Side-chain substitutions in a minibinder for TsaE

The target is the gammaproteobacterial protein TsaE, which takes part in making the threonylcarbamoyladenosine modification of tRNA. The site lies where one of its helices runs beside several strands, forming a largely nonpolar surface bordered by charged and polar residues.

Target sequence: MKRFISDADAMERLGADIARAWRDGGILYLRGELGAGKTTLARGVIRAFGITEPIKSPTYTLIESYTALGVLSGKSLPPLRIYHIDLYRLQDPEELEYIGIRDYFDEKALFLIEWPERGNGGIPTADLAISITVLAAGRLVTLDNSAF

Starting binder sequence: SKKLKHLKKIKTEDDIEQFFDKLPGLLKELLKAVKKKEAGDPKAKGKIKKVANEIVDEFPEFADEMKDFRKGEADVKAFRKAKAEIFIMFFAAQ

The binder has 94 residues and meets the target through its second and fifth helices. All structures and changes in binding described here come from computer prediction rather than measurement. Each mutant is made from, and compared with, the current lead, which at first is the starting design.

The first mutant has tryptophan in place of Ala84, in the fifth helix, and falls far behind in the prediction. The alanine rests against target Asn145, whereas the mutant has no reliable bound arrangement. A space suited to a methyl group probably cannot hold an indole ring.

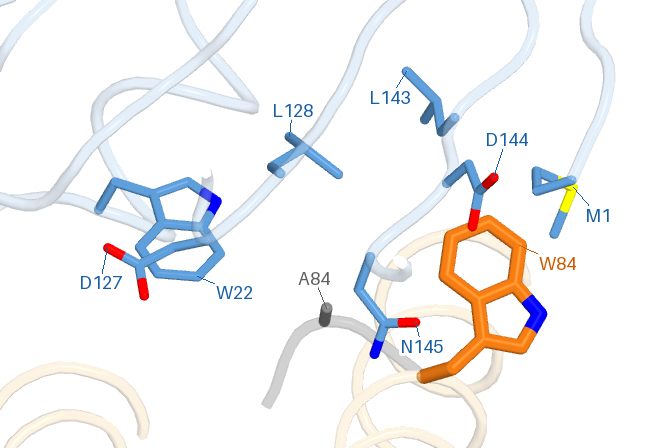
Tryptophan in place of Ala84 near target Trp22, Leu128 and Asn145, with the old side chain gray, the new one orange and target residues blue. Throughout, dashed lines are the polar contacts of just the one model drawn; the text counts only contacts that most of the models share.

With methionine in place of Ile88, also in the fifth helix, predicted affinity increases. Both side chains touch target Met1, Leu128, Leu143, Asp144 and Asn145, but new contacts appear elsewhere: binder Phe90 reaches target Asp17, binder Phe91 reaches target Met1, and binder Glu13 pairs with target Arg20. The flexible, unbranched methionine may let the helix settle more closely. This mutant becomes the current lead.

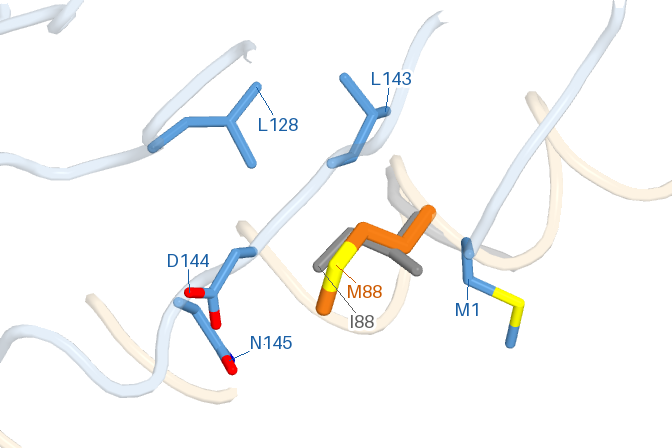
Methionine in place of Ile88, with target Met1, Leu128, Leu143, Asp144 and Asn145.

Lysine in place of Arg80, earlier in the same helix, comes out behind in the prediction. Arginine forms a salt bridge with target Asp127 and hydrogen bonds to both the backbone and side chain of target Thr125. Lysine keeps only the salt bridge, and some contacts elsewhere shift or disappear. Its single amino group apparently cannot replace the broad guanidinium group, which donates hydrogen bonds in several directions.

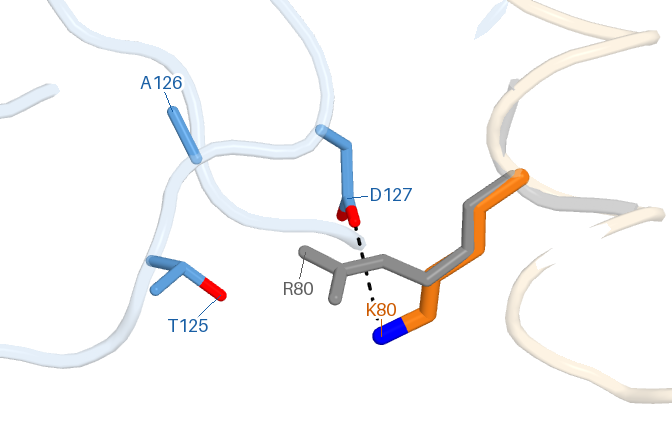
Lysine in place of Arg80, with target Thr125, Ala126 and Asp127.

Leucine in place of Arg80 brings a large decrease in predicted affinity, and the binder can no longer be placed with confidence. Leucine supplies neither charge nor side-chain hydrogen bonds, which may explain why it fares worse than lysine at this polar loop.

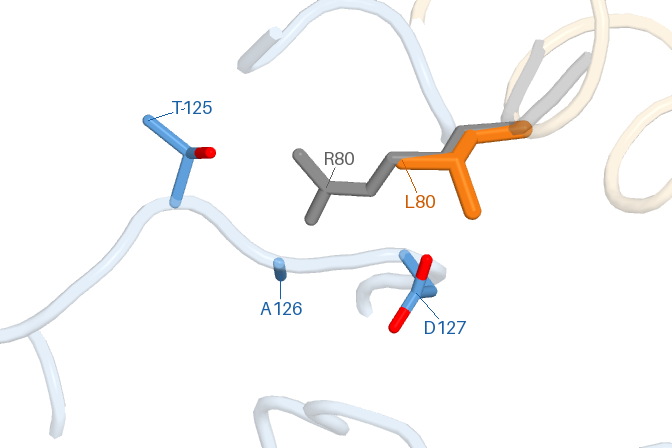
Leucine in place of Arg80, overlaid on the earlier pose beside target Thr125, Ala126 and Asp127.

Phenylalanine in place of Lys77, a turn earlier in the helix, leaves predicted affinity essentially unchanged. The lysine has no consistent partner, while the ring lies against target Phe148, as binder Arg80 and Lys81 now do too. Arg80, however, loses its hydrogen bond to the side chain of target Thr125, so gain and loss may cancel. The substitution is not kept.

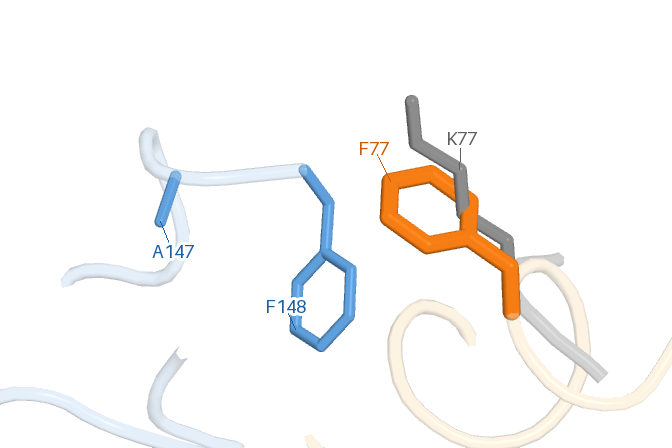
Phenylalanine in place of Lys77, with target Ala147 and Phe148.

With tyrosine in place of Ala84, the mutant comes out far behind in the prediction. The small contact with target Asn145 again gives way to an uncertain complex, reinforcing the inference that this position has no room for an aromatic ring.

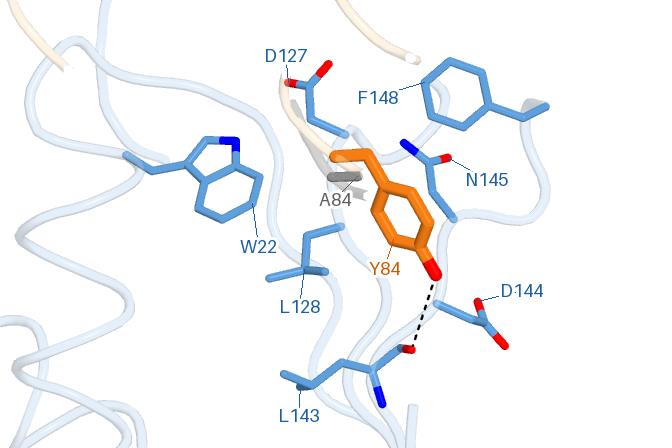
Tyrosine in place of Ala84, near target Trp22, Leu128, Asn145 and Phe148.

Glutamine in place of Ile16, in the second helix, finishes about level in the prediction. Either residue only grazes target Asp17 and Arg20, so polarity seems to matter little here. The salt bridge from binder Glu13 to target Arg20 disappears without evident cost. Isoleucine is retained.

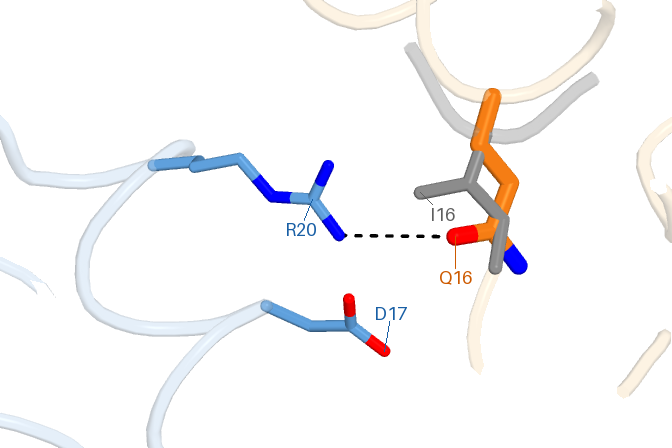
Glutamine in place of Ile16, with target Asp17 and Arg20.

Predicted affinity decreases sharply with aspartate in place of Arg80, and no dependable binding geometry emerges. The short acidic side chain cannot reproduce the arginine's bonds to target Thr125, and it would be expected to repel target Asp127.

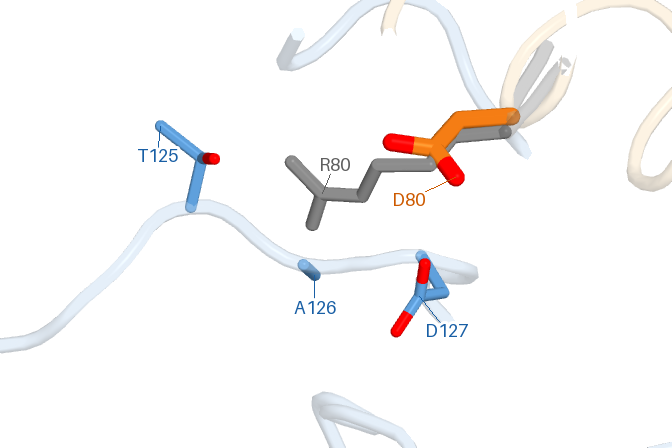
Aspartate in place of Arg80, overlaid on the earlier pose beside target Thr125, Ala126 and Asp127.

Proline in place of Glu85 puts the mutant far behind in the prediction. The glutamate only brushes target Asn145, so losing that contact hardly explains why the complex becomes uncertain. More likely the proline, which lacks a backbone amide hydrogen, distorts the fifth helix amid its interface residues.

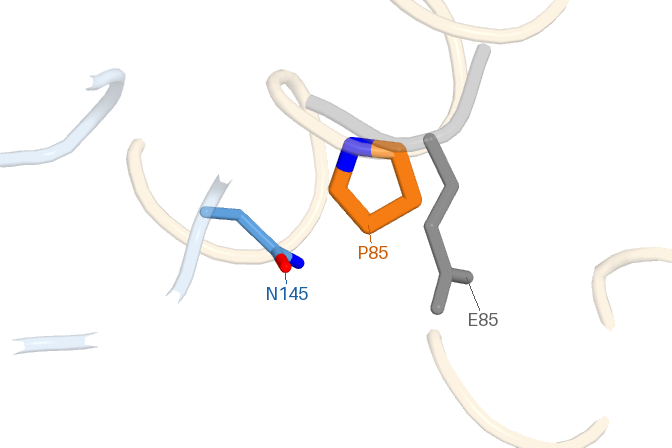
Proline in place of Glu85, with target Asn145.

Leucine in place of Phe90, near the end of that helix, decreases predicted affinity. The ring lies against target Asp17, but leucine makes no lasting contact, probably for lack of reach. Binder Glu13 also lets go of target Arg20, and binder Phe20 of target Ala21.

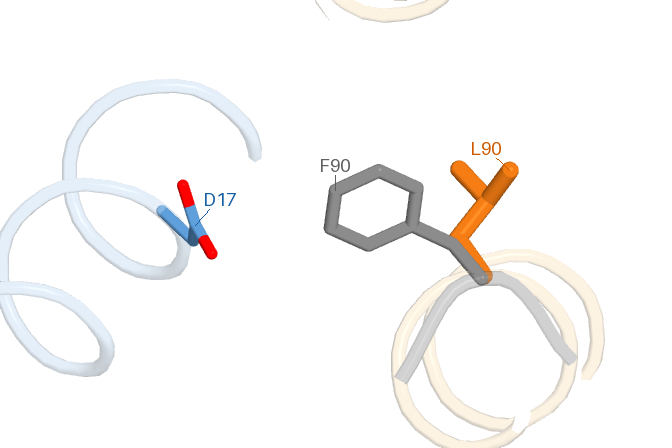
Leucine in place of Phe90, with target Asp17.

With glycine in place of Pro24, in the second helix, predicted affinity increases markedly. Proline presses against target Arg23, which glycine scarcely touches. Binder Asp21 now forms a salt bridge with that arginine, and binder Glu17 meets target Ser73. Removing the rigid ring may give the helix or the arginine room to adjust, so the benefit seems to come through neighbouring residues. This mutant becomes the current lead.

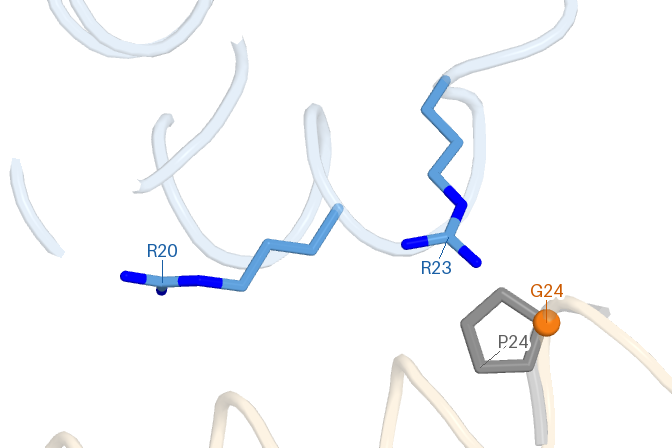
Glycine in place of Pro24, with target Arg20 and Arg23.

A mutant combining serine in place of Glu17, isoleucine in place of Phe87 and tyrosine in place of Phe91 comes out far behind in the prediction. In the current lead, Glu17 touches target Ser73, and Phe87 sits among target Asp17, Ile18, Ala21, Trp22, Leu128 and Leu143. Phe91 covers the target's first three residues along with Leu14, Val141 and Leu143, and makes a backbone hydrogen bond to its Arg3. The mutant has no convincing bound position. An underfilled pocket or a buried hydroxyl could be responsible, but the three effects cannot be separated.

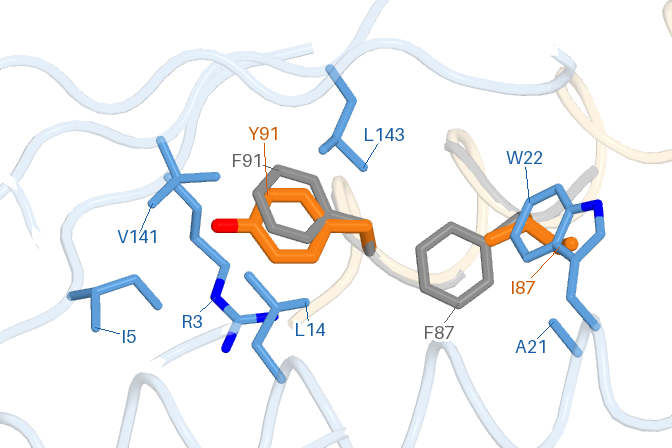
Isoleucine in place of Phe87 and tyrosine in place of Phe91, overlaid on the earlier pose near target Arg3, Leu14, Trp22 and Leu143.

Isoleucine in place of Lys83, aspartate in place of Phe90 and tyrosine in place of Ala92 together cause a steep decrease in predicted affinity, leaving the complex ill defined. Lys83 lies against target Trp22 and donates a hydrogen bond to the backbone of target Ala21, which isoleucine's side chain cannot do. Aspartate would set a negative charge where the ring met target Asp17, and tyrosine adds bulk where alanine just reaches target Met1. Any of these might contribute.

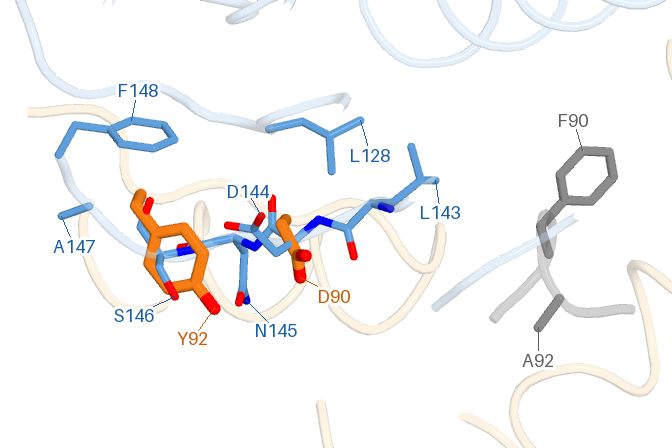
Aspartate in place of Phe90 and tyrosine in place of Ala92, overlaid on the earlier pose, with target Leu128, Leu143 and Asn145.

With tyrosine in place of Glu17, tryptophan in place of Phe20 and glutamine in place of Met88, the mutant comes out behind in the prediction. The two second-helix positions keep their target partners, Ser73 for the tyrosine and Arg20 and Ala21 for the tryptophan. Glutamine hydrogen bonds to target Asn145 but gives up packing against target Leu128 and Asp144. A polar amide beside leucines is a plausible cause, though it is not tested alone.

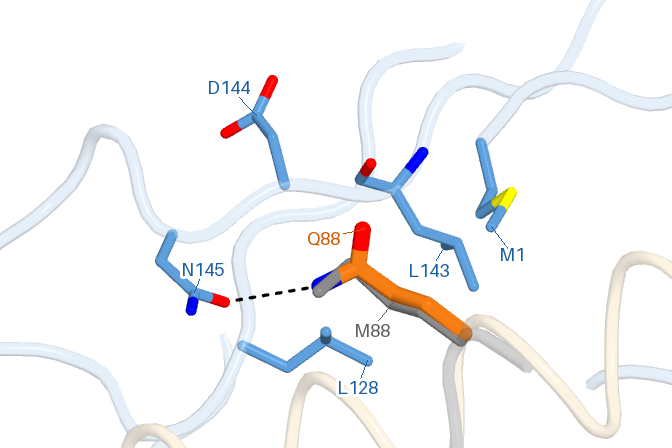
Glutamine in place of Met88, with target Met1, Leu128, Leu143, Asp144 and Asn145.

Leucine in place of Ile10, aspartate in place of Glu17 and tryptophan in place of Phe20 come out ahead in the prediction as a set. Binder position 10, in a loop, has no regular target contact either way, and tryptophan covers target Arg20 and Ala21 as phenylalanine did. The shorter aspartate still touches target Ser73, adding a hydrogen bond to it and a salt bridge to target Arg20. These bonds could account for the gain, although no substitution can be credited individually. All three enter the current lead.

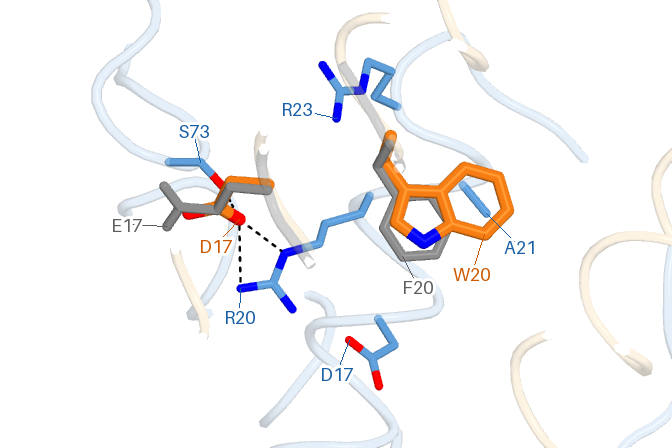
Aspartate in place of Glu17 and tryptophan in place of Phe20, with target Arg20, Ala21 and Ser73.

Leucine in place of Phe90, tried on this new background, produces a large decrease in predicted affinity. Again the contact with target Asp17 is lost, supporting a need for the ring's reach. The contacts do not explain why the penalty is greater this time.

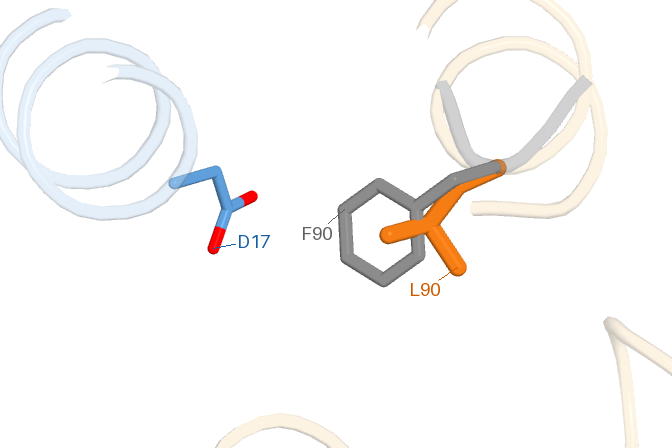
Leucine in place of Phe90, beside target Asp17.

A mutant with leucine in place of Lys28, leucine in place of Phe87 and tyrosine in place of Phe91 falls far behind in the prediction and has no trustworthy placement. Lys28, in the second helix, forms a salt bridge with target Asp24 that leucine cannot make. Both phenylalanines are also altered in their largely nonpolar surroundings, so the cause remains ambiguous.

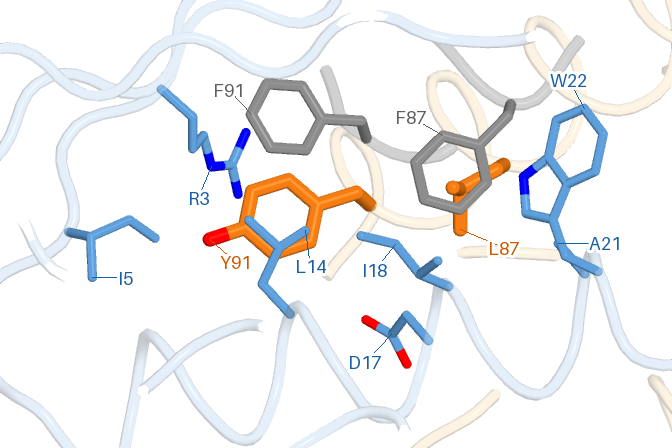
Leucine in place of Phe87 and tyrosine in place of Phe91, near target Arg3, Leu14, Ile18 and Trp22.

Predicted affinity decreases greatly with glutamine in place of Glu13, tryptophan in place of Phe87 and methionine in place of Ala92. Glutamine hydrogen bonds to target Arg20, which the glutamate only skims, and methionine touches target Met1 as alanine did. Tryptophan keeps the old ring's partners and adds target Leu14 and a hydrogen bond to the backbone of target Asp17. Yet binder Phe91 loses target Met1, Lys2 and its backbone hydrogen bond to target Arg3. Extra bulk at position 87, 92 or both may push the helix end away.

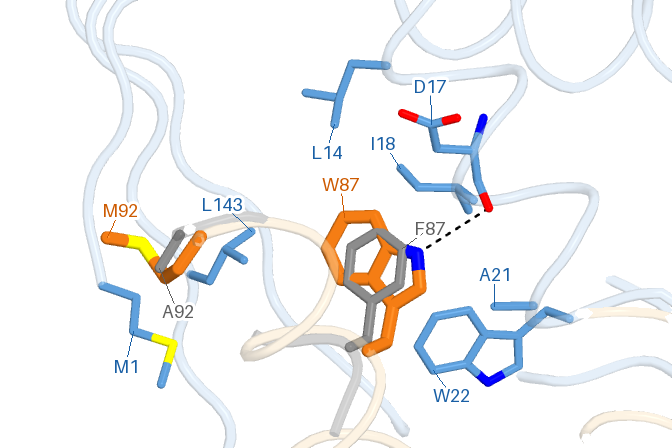
Tryptophan in place of Phe87 and methionine in place of Ala92, near target Met1, Leu14, Asp17 and Trp22.

The best design overall carries Leu10, Asp17, Trp20, Gly24 and Met88. It comes out far ahead of the starting design in the prediction, and its interface is modelled with confidence.

Final binder sequence: SKKLKHLKKLKTEDDIDQFWDKLGGLLKELLKAVKKKEAGDPKAKGKIKKVANEIVDEFPEFADEMKDFRKGEADVKAFRKAKAEIFMMFFAAQ

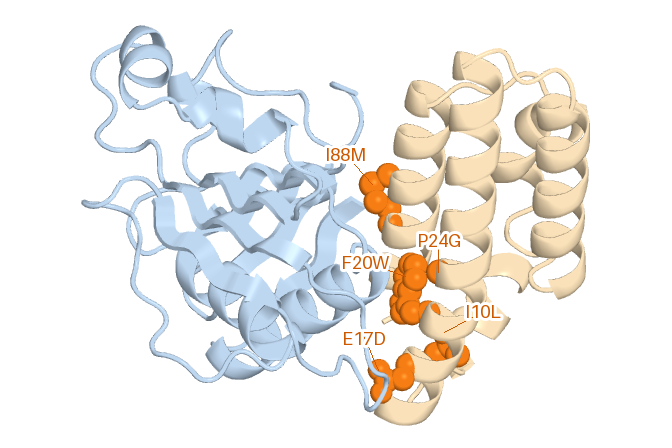
The final complex, with the target pale blue, the binder pale orange and side chains that differ from the start as orange spheres.

Against TsaE, the predictions favor a fifth helix that fits closely into the nonpolar surface around target Leu14, Trp22, Leu128 and Leu143. This fit rests on flexible methionine at binder position 88, small alanine at 84, and phenylalanines at 87, 90 and 91, although 87 and 91 are varied only in combinations. At the edge, binder position 80 does best with arginine, which both pairs with target Asp127 and hydrogen bonds to the neighbouring loop.

On the binder's second helix, the predictions favor glycine over proline at 24. They also favor a combination with aspartate at 17 and tryptophan at 20, both facing target Arg20. Binder Asp21 and Lys28 complement target Arg23 and Asp24, and binder Lys83 bonds to the target backbone, but none is tested alone. Binder positions 16 and 77 tolerate the changes tried. The predictions argue against large rings at 84, proline at 85, leucine at 90, loss of positive charge at 80, and added bulk that gains local contacts while Phe91 loses its hold on the target's first strand.